# An antibody Fv at the surface of a glutaredoxin-like protein

The target was a glutaredoxin-like protein, a small relative of the thiol redox enzymes.

Target sequence: MSNHVTLYTTTWCPFCQRLTKALDRTNTPYTNIDVEQDLDAAAWVESVNDGNRVVPTVKYSDGTHATNPPASEVRRKLEELSS

Starting Fv: VH: DVQLQESGPSLVKPSQTLSLTCSVTGDSVAEQNWSWIRKFPGNRLEYMGYVNDKGNAVYNPSLKSRISITRDTSKNQYYLDLNSVTTEDTATYYCANGLLEYWGQGTLVTVSA VL: DIVLTQSPATLSVTPGNSVSLSCRASQSIYSYLHWYQQKSHESPRLLIKFVALRESGIPSRFSGSGSGTDFTLSINSVETEDFGMYFCQQGRKEIPTFGGGTKLEIK

Predicted structure:
């Protein structure tokens, strides 16, 4: 069973690191995709951000997404998806 | 409300080591990345490097042989040491968080004989 | 190294008019371009990240556009509080670089 939360990131982006560190501190499960290693992932990120490769962008198991969300928003969405 | 405050000497002689402290409140030095940036006369900004949440540092290659960024998590502080300074190191030095969204007020360091 | 070239170096404007500031990268940085404002005697302030994403609290008169190597910061109906320096910054590499800045001043 895949996680409800997929993060689209780069390895050295500080906005990505802030989000992943916050989720790790609360043991929030997620899948991470490095958009520099996955061109299809990068294209999807651009398609949902008006052509801009904005990281982090989060995709949820219900097909919704969030651009550069705070960790609290991600956790709240995960609770909804897990119920 | 993250606040950062630089402290250290305002005047350093050539060939000495420039040493600055950044005191952080409202966030944990141990859990985030923390940066040093400087602004030269003439408004040119240079990113100097950062220390990460594991205590490891990454430096601008232009400074690599002269720069050290360290931290003391018990004091919630991190530090800049820049060795063998010249007058070309005269600048306003800023500490900032890793996202570069919260900056200290800056401290002018003049390198002069 | 990724060099960011900002133009013009100085832009004089009457409050109420609109302006555009240019940032050009020496190689593609995709959308990893951020904008900062620095007013006199203040620290830099992050305005816009990833080309067009405004930081919380930044007025909507600030907007950004561009991709790849050519980027623009637009200020619609400049206010007196907007005067100061504007810097672009690339986030394509682990060590960022900044543009040389554009000084926005009252005409």
């Amino acid at each position: 069973m895949s996680n409800h939360v997929t993060l689209y990131t780069t390895t050295w982006c500080p906005f990505c690191q802030r989000l992943t560190k916050a989720l790790d501190r609360t043991n929030t499960p997620y899948t991470n995709i490095d958009v520099e290693q996955d061109l299809d992932a990068a294209a999807w990120v651009e398609s949902v951000n008006d052509g801009n490769r904005v990281v982090p962008t989060v995709k949820y198991s219900d097909g919704t997404h969030a651009t550069n969300p705070p960790a609290s928003e991600v956790r709240r969405k995960l609770e909804e998806l897990s119920s | 409300d993250v606040q950062l405050q630089e402290s250290g000497p305002s005047l350093v002689k050539p060939s000495q080591t420039l040493s600055l402290t950044c005191s952080v409140t409202g966030d944990s030095v141990a859990e985030q990345n923390w940066s040093w940036i400087r602004k030269f006369p003439g408004n040119r900004l240079e990113y100097m490097g950062y220390v990460n949440d594991k205590g490891n540092a990454v430096y601008n290659p232009s400074l690599k042989s002269r720069i050290s960024i360290t931290r003391d998590t018990s004091k919630n502080q991190y530090y800049l040491d820049l060795n063998s300074v010249t007058t070309e190191d005269t600048a306003t030095y800023y500490c900032a968080n890793g996202l570069l969204e919260y900056w200290g007020q800056g401290t002018l360091v003049t390198v002069s004989a | 190294d990724i060099v960011l070239t900002q133009s013009p170096a100085t832009l004089s404007v009457t409050p109420g008019n609109s302006v555009s500031l240019s940032c050009r990268a020496s190689q593609s940085i995709y959308s990893y371009l951020h904008w900062y404002q620095q007013k006199s005697h203040e620290s830099p302030r992050l305005l816009i990240k990833f080309v067009a994403l405004r930081e919380s609290g930044i007025p909507s008169r600030f907007s950004g556009s561009g991709s790849g190597t050519d980027f623009t910061l637009s200020i619609n109906s400049v206010e007196t509080e907007d005067f100061g320096m504007y810097f672009c910054q690339q986030g394509r590499k682990e060590i960022p670089t900044f543009g040389g800045g554009t000084k926005l001043e009252i005409k």

The site combined a helical face (P14, F15, Q17, R18, K21, R25) with loops carrying W12, E36, N52 to V55, and N68. Binder residues are always labelled heavy or light here, unlabelled residues belong to the target, and numbering is sequential along each chain. All structures and binding effects were computed, not measured.

Each trial modified the baseline, the best design up to that point.

## The heavy loops and the target helix

Trial 1 swapped G to H at heavy position 98 and K to F at light position 93, where the old residues grazed P14 and W12, respectively. The pair was predicted to strengthen binding and became the baseline. Heavy H98 rested against P14, while light F93 still only brushed W12. Filling space beside the proline may have helped, though neither swap was tested alone.

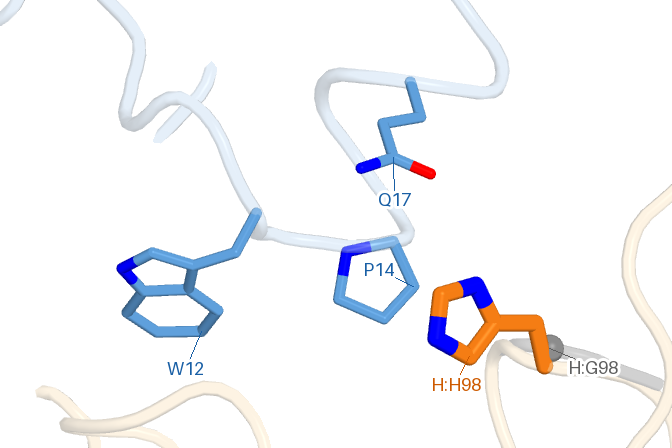
G to H at heavy position 98 near W12, P14 and Q17, with the old side chain gray, the new one orange and target residues blue. Each close-up shows one of several predicted models, with close polar atoms joined by dashes; the text follows the consensus of the predictions, so the two can differ.

Trial 2 changed E to W at heavy position 31, which by then only skimmed K21 and R25, and L to S at heavy position 99, which touched P14, F15 and R18. The predicted effect was positive, and both were kept. Heavy W31 lay against R25, heavy S99 retained P14 and F15, and heavy Q32 gained packing and a backbone hydrogen bond at R18. Tryptophan's broad ring may suit arginine, or the smaller serine may have freed room around R18.

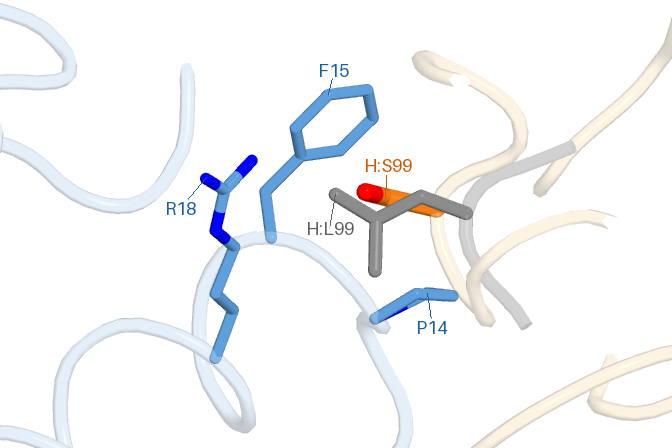
L to S at heavy position 99, with P14, F15 and R18.

Trial 3 swapped E to R at heavy position 101 and K to L at light position 49. Both old residues touched F15, and the glutamate formed a salt bridge with R18. This was expected to reduce affinity and was dropped. The F15 contacts survived, but arginine now faced arginine, a likely cost despite a new bridge from heavy D27 to R18.

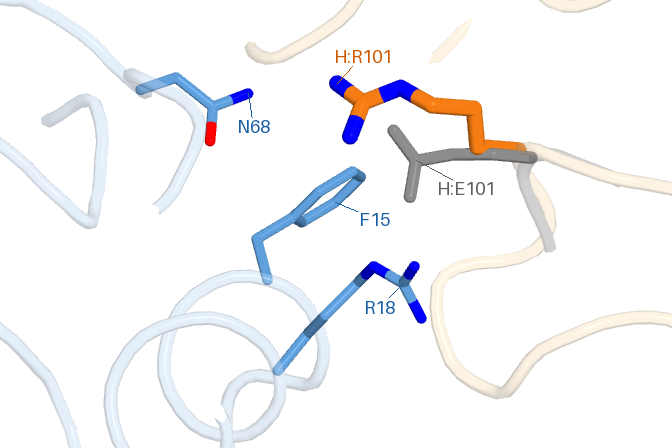
E to R at heavy position 101, with F15, R18 and N68.

Trial 4 changed Q to L at heavy position 32, a partner of R18, and D to N at heavy position 53, which formed a salt bridge with K21. Predicted binding held level, so the baseline stayed. Heavy L32 let go of R18, while heavy N53 hydrogen-bonded to K21, suggesting that a neutral polar partner could serve that lysine.

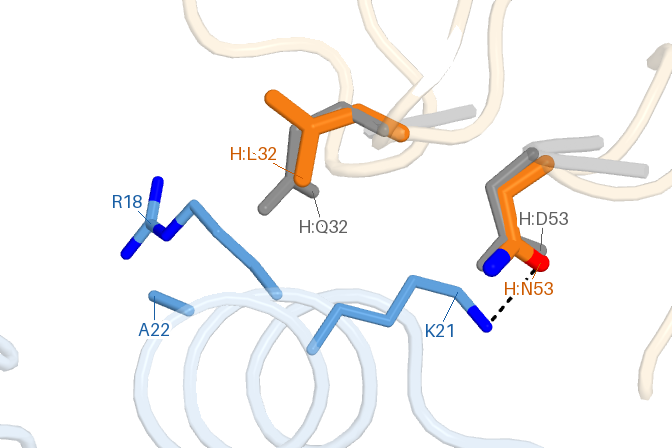
Q to L at heavy position 32 and D to N at heavy position 53, with R18, K21 and A22.

Trial 5 swapped W to D at heavy position 31, against R25, and S to A at heavy position 99, against P14 and F15. The predicted effect was neutral, and neither was adopted. Heavy D31 held R25 through packing and a backbone hydrogen bond, while heavy A99 kept only F15. R25 apparently did not require an aromatic partner.

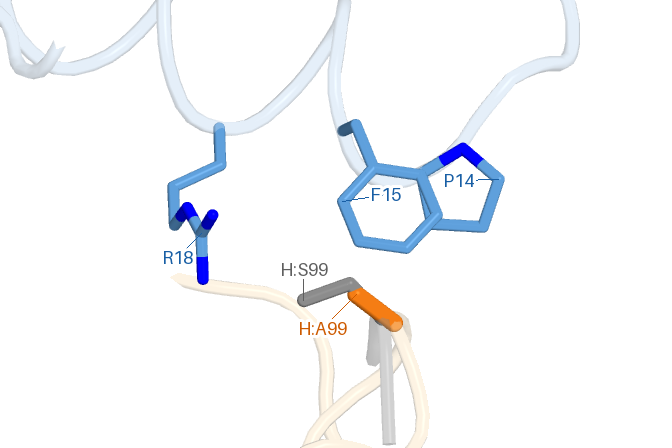
S to A at heavy position 99, with P14, F15 and R18.

## Around F15 and the neighboring loops

Trial 6 changed F to Y at light position 50, which nestled against F15, V54 and V55, and G to F at light position 91, which grazed W12. Binding was predicted to weaken, and the baseline stood. Light Y50 added a hydrogen bond to the V55 backbone and light F91 leaned on W12, but heavy Q32 lost R18 and heavy S99 lost P14. The added bulk may have shifted the heavy loops.

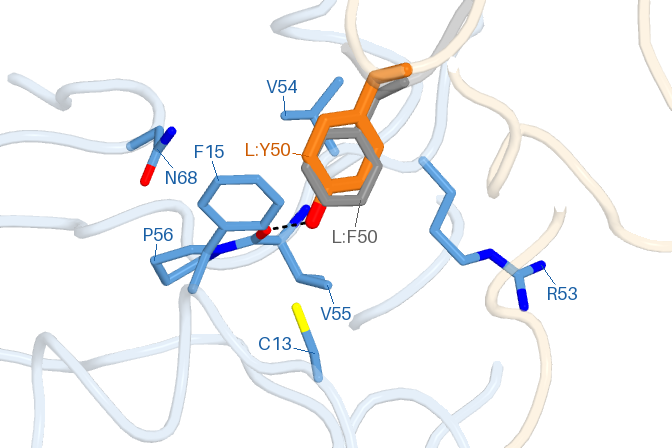
F to Y at light position 50, with surroundings including F15, V54 and V55.

Trial 7 made one swap, K to R at light position 49, a framework site touching F15. Expected affinity hardly moved, so lysine stayed. Arginine kept F15 and hydrogen-bonded to N68, a bond that perhaps only replaced one with water.

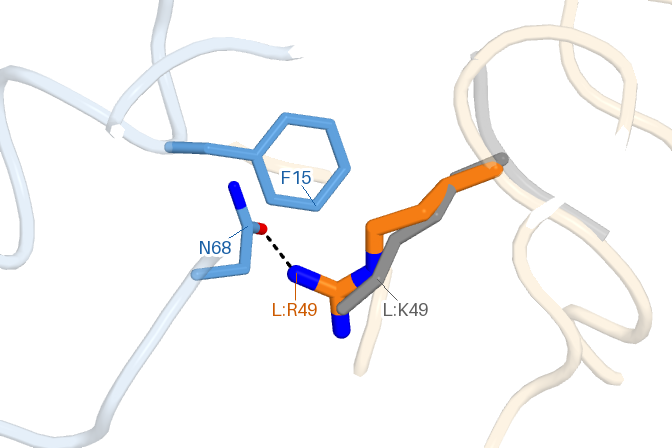
K to R at light position 49, with F15 and N68.

Trial 8 swapped K to Q at light position 49, beside F15, and R to G at light position 92, which formed a salt bridge with E36. The predicted effect was negative, and both were discarded. Light Q49 touched F15 and bonded to N68, much as arginine had, while light G92 merely skimmed W12. The lost bridge or a floppier loop seemed the likelier cause.

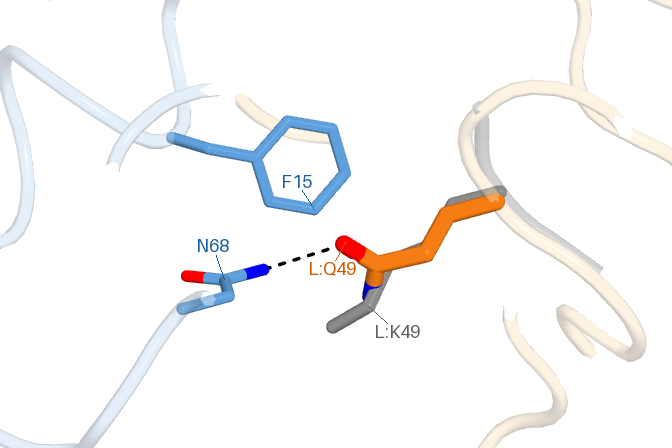
K to Q at light position 49, with F15 and N68.

Trial 9 changed S to H at heavy position 28, at the edge of R25, and K to Y at light position 49, on F15. With predicted binding about the same, the baseline remained. Heavy H28 found no lasting partner, and light Y49 maintained the F15 contact, which seemed to accept quite different side chains.

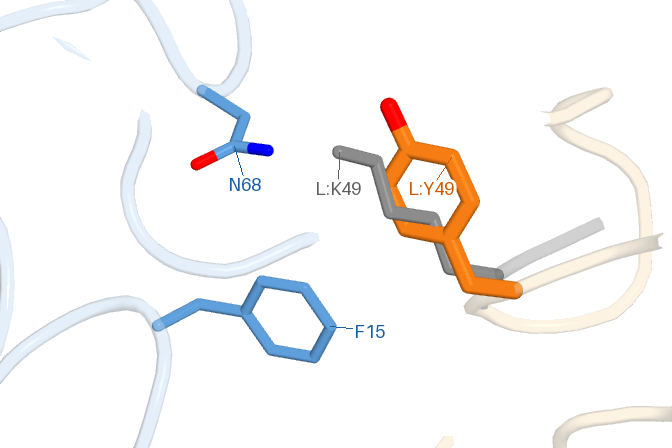
K to Y at light position 49, with F15 and N68.

Trial 10 combined S to A at heavy position 99, on P14 and F15, with L to T at light position 53, loosely near V54, T67 and N68. No clear affinity change was expected, and neither was retained. Heavy A99 again kept only F15, and light T53 made no stable contact, suggesting that the lost interactions were minor.

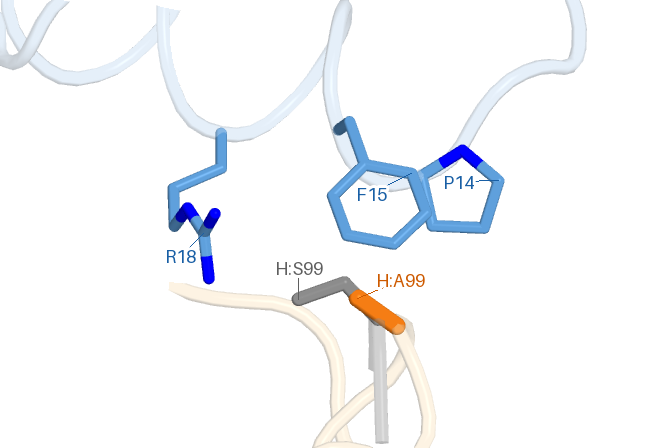
S to A at heavy position 99, beside P14, F15 and R18.

## The charged flanks and the hydrophobic center

Trial 11 swapped Y to K at light position 30, where tyrosine had no consistent contact in the baseline. This was expected to enhance affinity and was carried forward. Light K30 took over the E36 salt bridge from light R92, light Y32 reached T10, and hydrogen bonds linked light G91 to W12 and light K49 to N68. The new charge pairing and these adjustments probably outweighed repulsion from nearby R53.

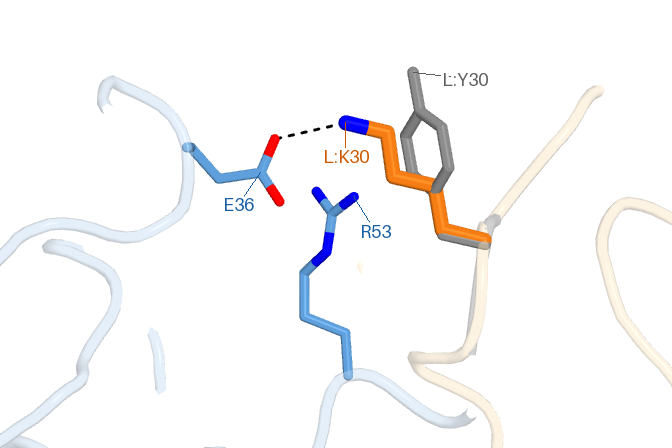
Y to K at light position 30, with E36 and R53.

Trial 12 changed Q to N at heavy position 32 and Y to E at heavy position 102, both contacts of R18. The predicted effect was negligible, leaving the baseline in place. Neither new residue held the target, but heavy S99 gained a hydrogen bond to R18, possibly compensating.

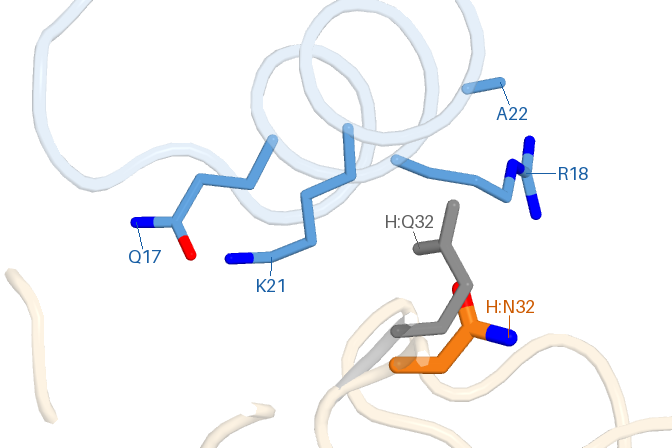
Q to N at heavy position 32, with Q17, R18, K21 and A22.

Trial 13 swapped D to K at heavy position 27 and S to T at heavy position 28, both only brushing R25. The pair was predicted to weaken binding sharply and was rejected. No reliable binding geometry emerged, so contacts could not explain the result. One possibility was that lysine repelled the positively charged helix.

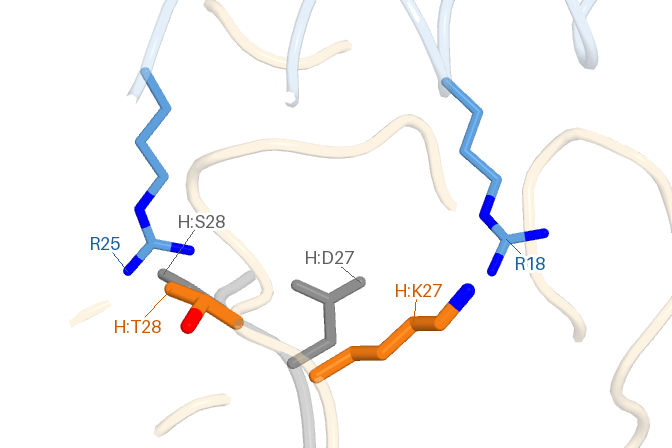
D to K at heavy position 27 and S to T at heavy position 28, overlaid on the baseline's pose, with R18 and R25.

Trial 14 changed Y to H at heavy position 102, against R18, and F to L at light position 93, grazing W12. Predicted affinity was similar, and the baseline was kept. Heavy H102 lost R18 and light L93 stayed peripheral, so neither original ring appeared essential.

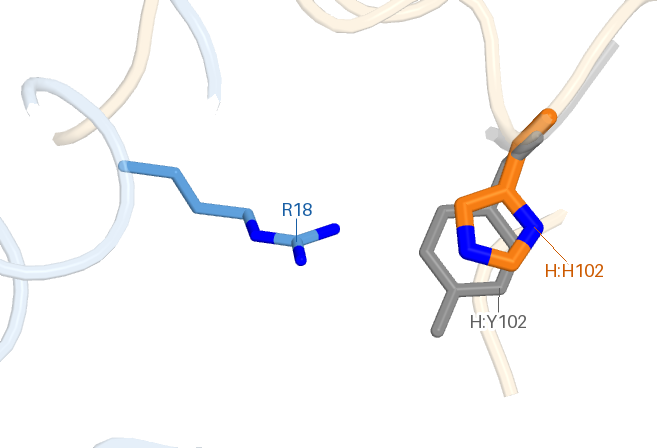
Y to H at heavy position 102, with R18.

Trial 15 swapped F to I at light position 50, among F15, V54 and V55, and R to H at light position 92, which now had a backbone hydrogen bond with W12. The predicted effect was strongly negative, and both were dropped. Light I50 reached only V54, and light H92 lost the bond. Branched isoleucine probably could not span the patch as a flat ring did, although either swap could have contributed.

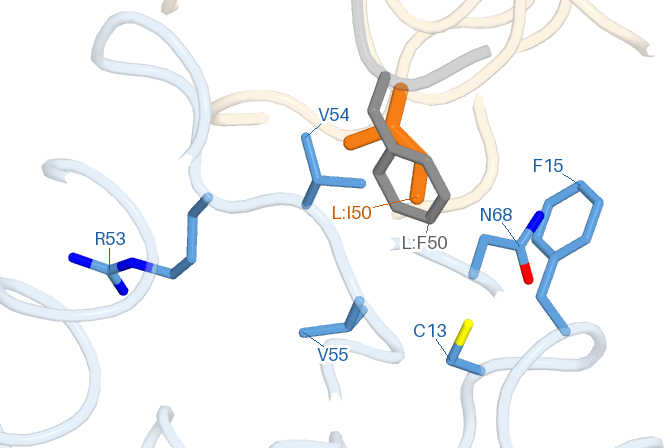
F to I at light position 50, with surroundings including F15, V54 and V55.

## The whole interface

The best design came from trial 11 and was predicted to bind far more strongly than the start. It carried heavy W31, H98 and S99, plus light K30 and F93.

Final Fv: VH: DVQLQESGPSLVKPSQTLSLTCSVTGDSVAWQNWSWIRKFPGNRLEYMGYVNDKGNAVYNPSLKSRISITRDTSKNQYYLDLNSVTTEDTATYYCANHSLEYWGQGTLVTVSA VL: DIVLTQSPATLSVTPGNSVSLSCRASQSIKSYLHWYQQKSHESPRLLIKFVALRESGIPSRFSGSGSGTDFTLSINSVETEDFGMYFCQQGRFEIPTFGGGTKLEIK

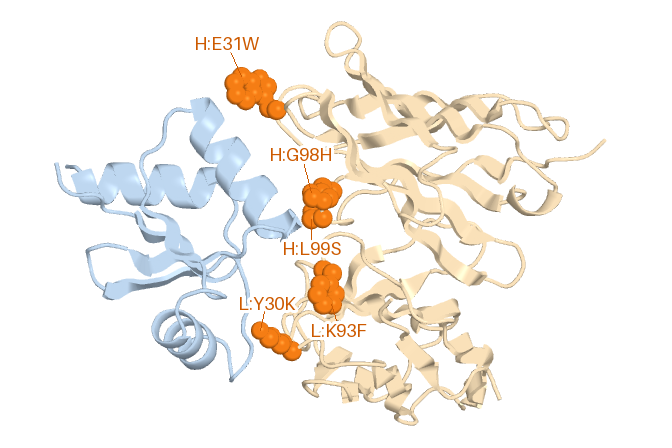
The final complex, with the target pale blue, the binder pale orange and changed side chains as orange spheres.

Overall, the predictions favored a hydrophobic center flanked by complementary charges. That meant a phenyl ring at light 50 across F15, V54 and V55, an acid at heavy 101 for R18, and lysine at light 30 for E36, with light R92 retained near W12. Along the helix, they favored histidine at heavy 98, a small residue at heavy 99 and a polar partner for K21 at heavy 53. Only the benefit of light K30 was isolated by a single swap.

Light 49 and heavy 31, 32 and 102 appeared more tolerant. The paired swaps argued against positive charge at heavy 27 or 101, against adding bulk at light 50 and 91 together, and against giving up light F50 or R92.